The target is a bacterial acetyltransferase.

Target sequence: MQKASQNLSHSTTQAAITTQASCIRDITHGENLHIITPVNLYECTFGDNVFIGPFVEIQSDVYIGDNCRIQSHSFICSLTRIGDHCFIGHGVMFINDTFATGAPAAHKSQWKGAHIGSNVSIGSNATILPVHICDNVVIGAGAVVTRDITKSGFYAGSPAKKLRPYTQAIRTSTPL

Starting binder sequence: MSEEEEFQLAFEVLRERAEESGDSREALEMLAGLILDTMAEVEDPEERAELQALYRTVKGMMS

Folding the sequences together gives this model.
């Protein structure tokens, strides 16, 4: 007995799915670059001893220094500069278009990148506007950094603000 | 959320860093540096002395 049409989803017309293979394209890197796929990294530069977790996107014209760890699901937009010994938590969002004209940037020249120093640790789900962050800063999870950070210390909140040091909290959390 | 609670959560980022790297050395070095910088900003001499003692403890853990 002849088999009927396989099922009613077999038609001569189906909506097309277009895919683009993207993963790692045109990167420059130092020694010991360790990447956990899937990722989307293109036209960016890494120093030595960098770790990239899965589901990370790092766009063109990004620089990340030596001994950095980028955790999963983070998005590092074009023009971002990150120094050495930085830790970027999970799902951190960098921004280079603040809609300064009231609309999405019409030209790449309207983009501005964040400049992150060395020994910076950024907690999971933080949002980083295109500002300067000096060396030796800790950004708490979920913070929104909207202004330059010019003093070392701990920052948190939305907008992120410098936190008063709490000696007891440091004592109880040490050793790491 | 209070500032103290926000500080505790921000401090936990260093713990996460140590755990994810499988090595606490960089997190401890960063903590030592932040303690030192905090000592320069704290006005209460008793609090500064407590931070100094904590700094020495953290440095000892890195040996």
């Amino acid at each position: 007995m002849q088999k009927a049409s396989q099922n009613l989803s077999h038609s001569t017309t189906q909506a097309a799915i277009t895919t683009q293979a993207s993963c790692i394209r045109d990167i420059t890197h130092g020694e010991n670059l360790h990447i956990i796929t899937p990722v989307n990294l293109y036209e960016c530069t890494f120093g030595d001893n960098v770790f990239i977790g899965p589901f990370v996107e790092i766009q063109s014209d990004v620089y990340i220094g030596d001994n950095c760890r980028i955790q999963s699901h983070s998005f590092i937009c074009s023009l971002t500069r990150i120094g050495d010994h930085c830790f970027i938590g999970h799902g951190v969002m960098f921004i280079n278009d603040t809609f300064a004209t009231g609309a999405p940037a019409a030209h790449k020249s309207q983009w501005k990148g964040a400049h992150i120093g060395s020994n910076v640790s950024i907690g999971s789900n933080a949002t980083i506007l295109p500002v300067h962050i000096c060396d030796n800063v800790v950004i708490g999870a979920g913070a929104v950094v909207t202004r330059d950070i010019t003093k070392s210390g701990f920052y948190a909140g939305s907008p992120a603000k410098k936190l008063r040091p709490y000696t007891q909290a440091i004592r109880t959390s040490t050793p790491l | 959320m209070s500032e103290e609670e926000e500080f505790q959560l921000a401090f936990e980022v260093l713990r996460e860093r140590a755990e994810e790297s499988g090595d606490s050395r960089e997190a401890l070095e960063m903590l030592a540096g932040l303690i030192l910088d905090t000592m320069a900003e704290v006005e209460d001499p008793e609090e500064r002395a407590e931070l100094q003692a904590l700094y020495r403890t953290v440095k000892g853990m890195m040996s």

All structures and binding effects here are predicted by computation, and none is measured.

## Design 1

Problem: How do L34H and E41R, in binder helix 2, affect the starting design?

Solution: The pair is computed to be unfavorable. Binder L34 lies against target N136, S152, G153 and F154, whereas histidine keeps only F154. Binder E41 forms a salt bridge with target K162, which the like-charged arginine cannot replace. The binder also shifts, and either mutation could be responsible.

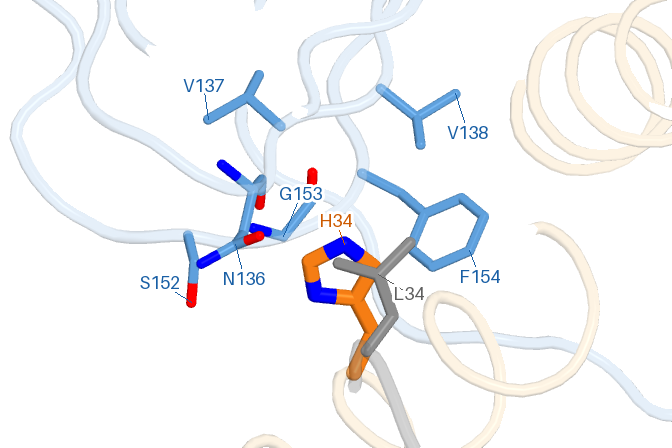
L34H near target N136, S152, G153 and F154, with the old side chain gray, the new one orange and target residues blue. Dashes in these pictures mark polar contacts in a single prediction; only those that persist from model to model count as bonds in the text.

## Design 2

Problem: What happens with E6K in helix 1 and E50Y in helix 3?

Solution: The design underperforms badly in silico. K6 touches target A156 and L163 just as glutamate does, and Y50 gives up only a marginal contact. Elsewhere, binder F7 loses target F154 and Y166. Repulsion between K6 and nearby target K161 is possible, but the local contacts do not explain so large a drop.

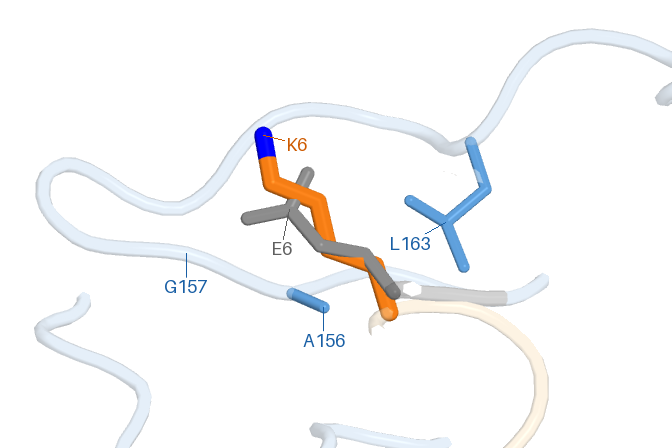
E6K beside target A156, G157 and L163.

## Design 3

Problem: Helix 1 receives E4L, L14I and R17A. What is the result?

Solution: Together they are computed to be strongly unfavorable. Binder R17 hydrogen-bonds to target S121 and the backbone of H85, and alanine can make neither bond. L4 loses target Y166, while I14 still meets V138 and F154. The missing arginine bonds are a likely cost, though not an isolated one.

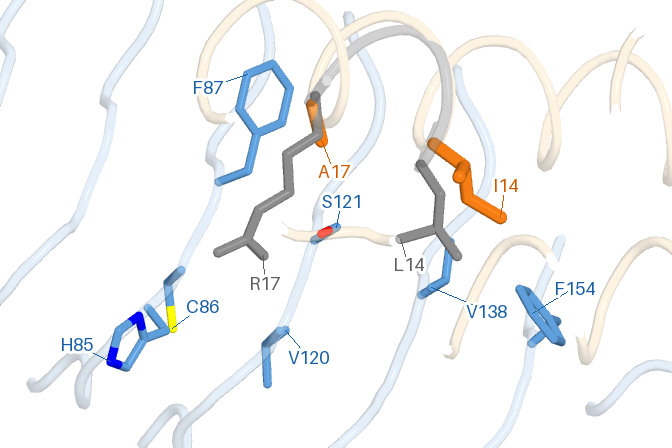
L14I and R17A among target H85, F87, S121, V138 and F154.

## Design 4

Problem: How does helix 1 respond to R17I with E20D?

Solution: This design underperforms the start in silico. I17 still rests on target F87 but lacks both of arginine's hydrogen bonds, suggesting that a nonpolar contact is insufficient here. The shorter D20 gains a salt bridge with target R69 but loses glutamate's hydrogen bonds to R69 and Q71.

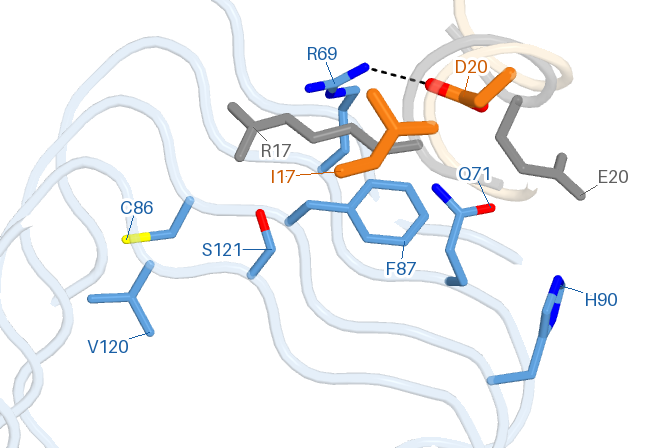
R17I and E20D near target R69, Q71, F87 and S121.

## Design 5

Problem: What follows from shortening two side chains with E3D and L34A?

Solution: The computed effect is about neutral, so the starting design stays. D3 adds a salt bridge with target K161 and contact with L163, while A34 retains only F154 of leucine's four partners. A gain may offset a loss, or both may be small.

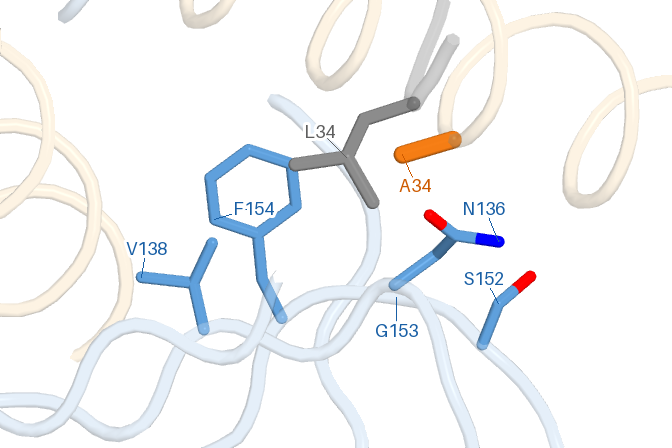
L34A facing target N136, S152, G153 and F154.

## Design 6

Problem: How do F11L in helix 1 and T57Q in helix 3 fare?

Solution: The pair outperforms the start in silico, and both mutations carry forward. L11 keeps target F154, I170 and S173 and adds A169, so an aromatic ring seems unnecessary in this largely nonpolar patch. Q57 reaches target T174, whereas threonine has no stable partner. Either change could supply the gain.

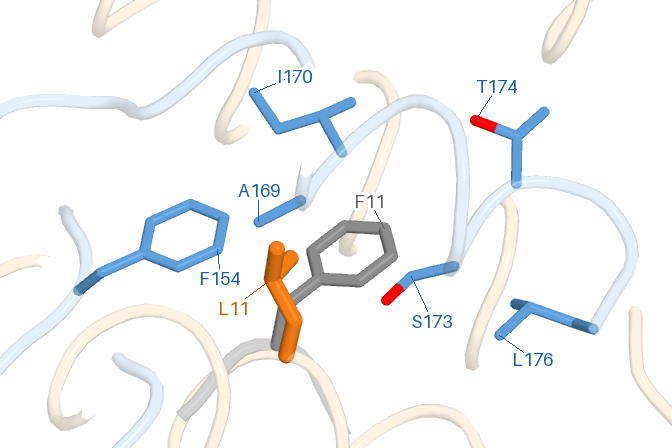
F11L among target F154, A169, I170 and S173.

## Design 7

Problem: What do L34A and L54A, in helices 2 and 3, do to the best design so far?

Solution: Little changes in silico, and neither is kept. A34 again holds only target F154, and A54 trades I170 and R171 for T167. Binder M30 picks up target N136 and V137, perhaps compensating. Neither leucine appears essential in this setting.

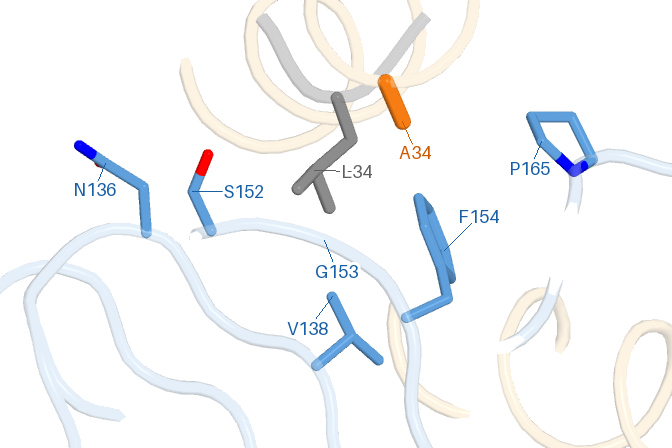
L34A near target V138, S152, G153 and F154.

## Design 8

Problem: What is the effect of E6I, A10Y and A18L, all in helix 1?

Solution: The combination is computed to be very unfavorable. Binder A10 sits against target F154. Tyrosine there also reaches V138, but the binder moves and its F7 loses target P165 and Y166. I6 drops target A156, and L18 finds no lasting partner. The bulky tyrosine may wedge the helix out of place, although the other mutations could contribute.

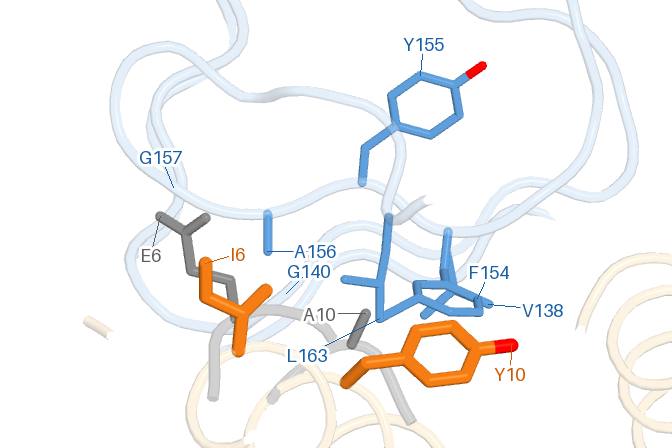
E6I and A10Y near target V138, F154, A156 and L163.

## Design 9

Problem: Do L11Q and E16S in helix 1 help or hurt?

Solution: They underperform the best design so far in silico. Q11 only grazes target F154 and gives up A169, I170 and S173, while S16 loses F87. Since both phenylalanine and leucine fill the site at position 11, a polar amide probably suits it poorly.

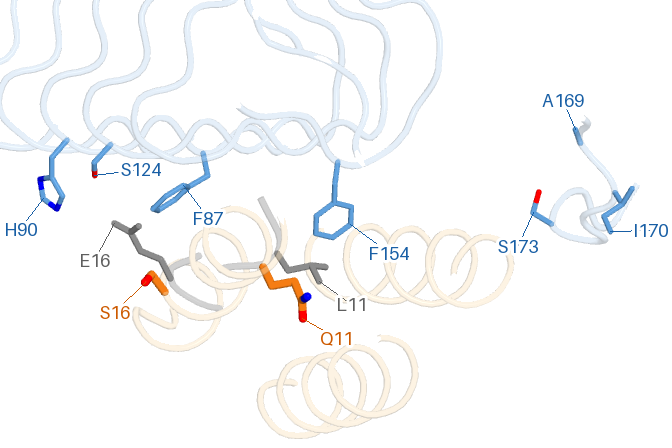
L11Q and E16S with target F87, F154, A169, I170 and S173.

## Design 10

Problem: How does the binder fare with A27L in helix 2 and E50D in helix 3?

Solution: The change is computed to be unfavorable. L27 meets target P175, and D50 adds a hydrogen bond to T167 and a salt bridge with R171. These gains do not explain the result, though binder E6 and E20 lose their links to target A156 and Q71, respectively.

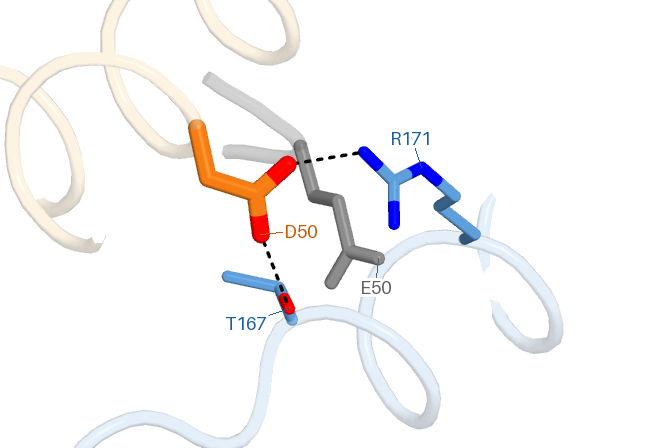
E50D beside target T167 and R171.

## Design 11

Problem: What comes of F7V in helix 1 with E47K in helix 3?

Solution: In silico, the pair underperforms. Binder F7 spreads across target F154, the stretch from L163 to Y166, A169 and I170, but the small valine reaches only L163 and A169. Reversing the charge at position 47 also removes a salt bridge with target R164. Both losses plausibly matter.

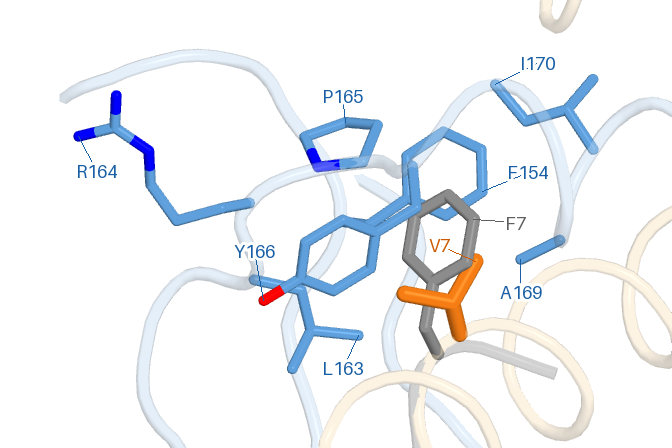
F7V among target F154, L163, P165, Y166, A169 and I170.

## Design 12

Problem: What happens when E3D joins the helix 2 mutations M30L and D37G?

Solution: The set is computed to be favorable and becomes the best design so far. D3 again pairs with target K161. L30 keeps target N119 and exchanges V120 and S121 for N136 and V138, where a branched nonpolar side chain may fit well. G37 gives up a hydrogen bond to target S152. No single mutation can be credited.

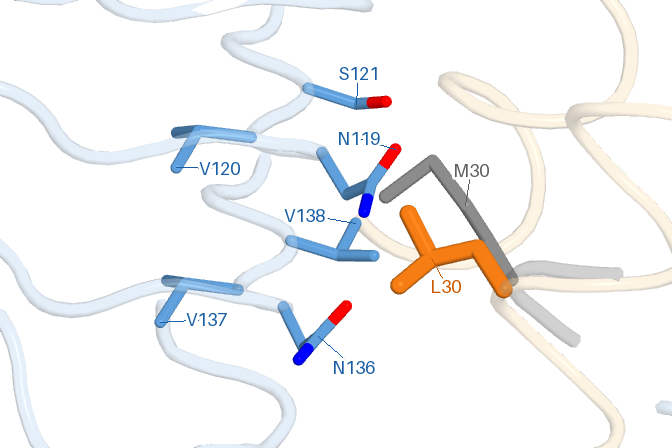
M30L near target N119, S121, N136 and V138.

## Design 13

Problem: How do L34M and T38L in helix 2 compare with the best design so far?

Solution: They underperform it in silico. The binder shifts, with M34 moving to target N119, N136 and V138. L38 leaves target P165 and takes over G153 and F154 from position 34, while binder D3 loses its salt bridge. A larger residue at 38 may push the helix out of register.

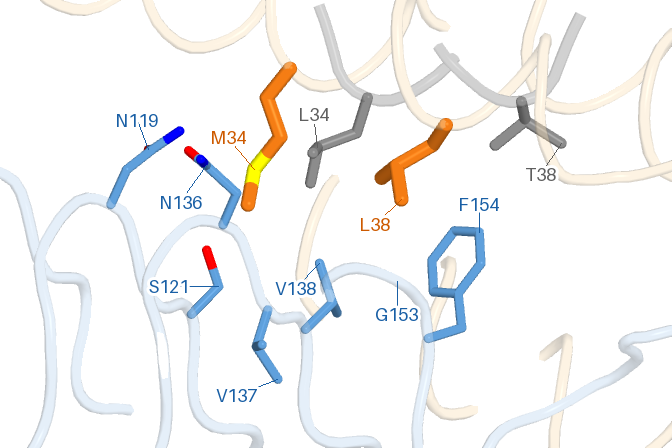
L34M and T38L near target N136, V138, G153 and F154, with the old binder overlaid on the new pose.

## Design 14

Problem: What is the outcome of L14Y in helix 1 with L31V in helix 2?

Solution: The computed effect is heavily unfavorable. Y14 touches target V138 as leucine does, adding bulk without a new partner. The shorter V31 loses target I170, and binder E26 no longer bonds to target H85. Crowding at 14 and a gap at 31 are both possible causes.

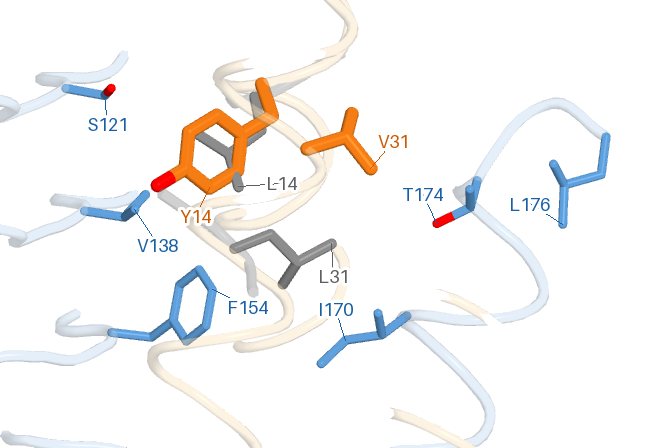
L14Y and L31V with target V138, F154, I170 and T174.

## Design 15

Problem: What do E4Y and E20D in helix 1 do alongside L30Q in helix 2?

Solution: The trio is computed to be unfavorable. Y4 loses target Y166, and polar Q30 leaves N119, N136 and V138 for F154 as the binder shifts. D20 keeps a hydrogen bond to target Q71 and forms a salt bridge with R69. As in design 4, that bridge is not enough to yield a net gain.

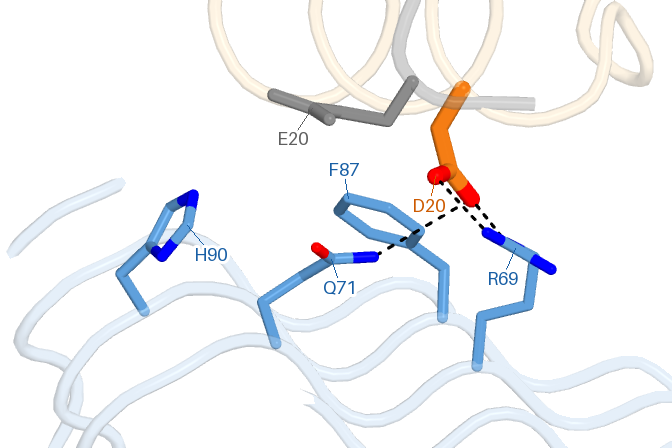
E20D beside target R69, Q71 and F87.

## Design 16

Problem: How do E6L in helix 1 and A53E in helix 3 perform?

Solution: They outperform the best design so far in silico and are both kept. Where glutamate touches only target A156, L6 also covers G157 and L163, a surface suited to a nonpolar side chain. E53 merely brushes target R171, though its charge may help. Isoleucine at 6 covers less in design 8, so shape may matter too.

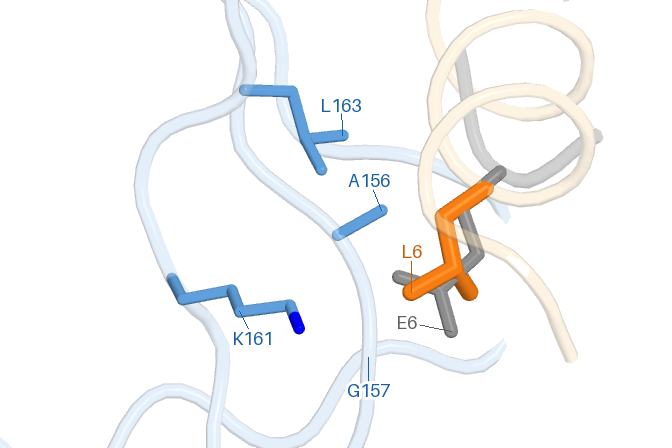
E6L near target A156, G157, K161 and L163.

## Design 17

Problem: What results from Q8M in helix 1 with L34A and T38S in helix 2?

Solution: This combination underperforms in silico. M8 keeps target A169 and S38 keeps P165, but A34 loses N136 and S152. That is the clearest local loss, yet designs 5 and 7 tolerate L34A, so the contacts leave the cause unsettled.

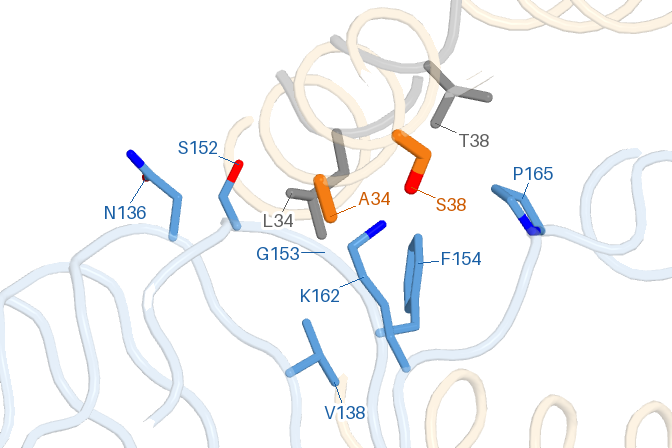
L34A and T38S near target N136, S152, F154 and P165.

## Design 18

Problem: How does helix 2 respond to G33I with T38S?

Solution: The pair is computed to be favorable, and both mutations are kept. I33 reaches target N136, which glycine does not hold, and replacing glycine may also steady the helix. S38 stays on target P165, while binder L34 gains target V138. Since T38S also appears in design 17, G33I is the likelier contributor, though it is not tested alone.

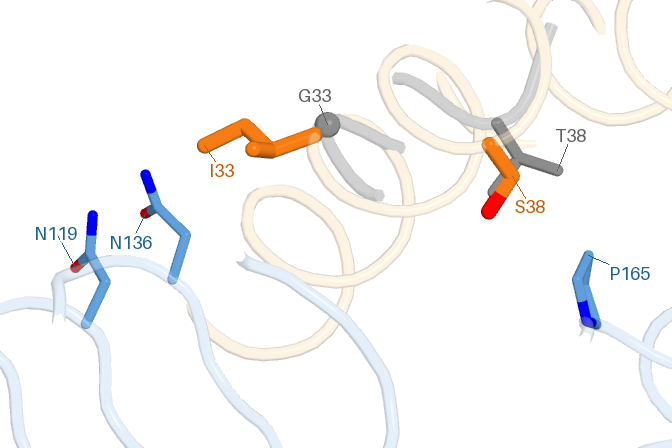
G33I and T38S with target N119, N136 and P165.

## What the target wants

Design 18 is the best overall and far outperforms the start in silico. It carries E3D, E6L, F11L, M30L, G33I, D37G, T38S, A53E and T57Q.

Final binder sequence: MSDEELFQLALEVLRERAEESGDSREALELLAILILGSMAEVEDPEERAELQELYRQVKGMMS

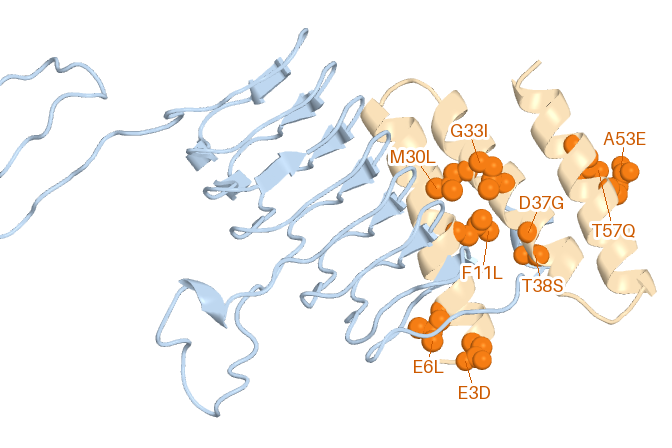
The final complex, with the target pale blue, the binder pale orange and side chains that differ from the start as orange spheres.

The predictions favor a nonpolar core built around target F154, V138 and I170. In binder helix 1, this means a large aromatic at 7, a small residue at 10, leucines at 6, 11 and 14, and V13 against target F87 and V138. In helix 2, they favor leucines at 30 and 31, isoleucine at 33 and a small residue at 38. Leucine at 34 makes broad contact, although alanine is sometimes tolerated.

Around that core, the favored designs keep binder R17 bonded to target H85 and S121, and binder E20 bonded to target R69 and Q71. Acidic binder residues 3, 41 and 47 pair with target K161, K162 and R164, respectively.

The predictions argue against tyrosine at 10 or 14, glutamine at 11 or 30, smaller side chains at 7 or 31, a bulky one at 38, loss of R17, and positive charge at 6, 41 or 47. Each of these comes with other mutations, so its individual effect remains an inference.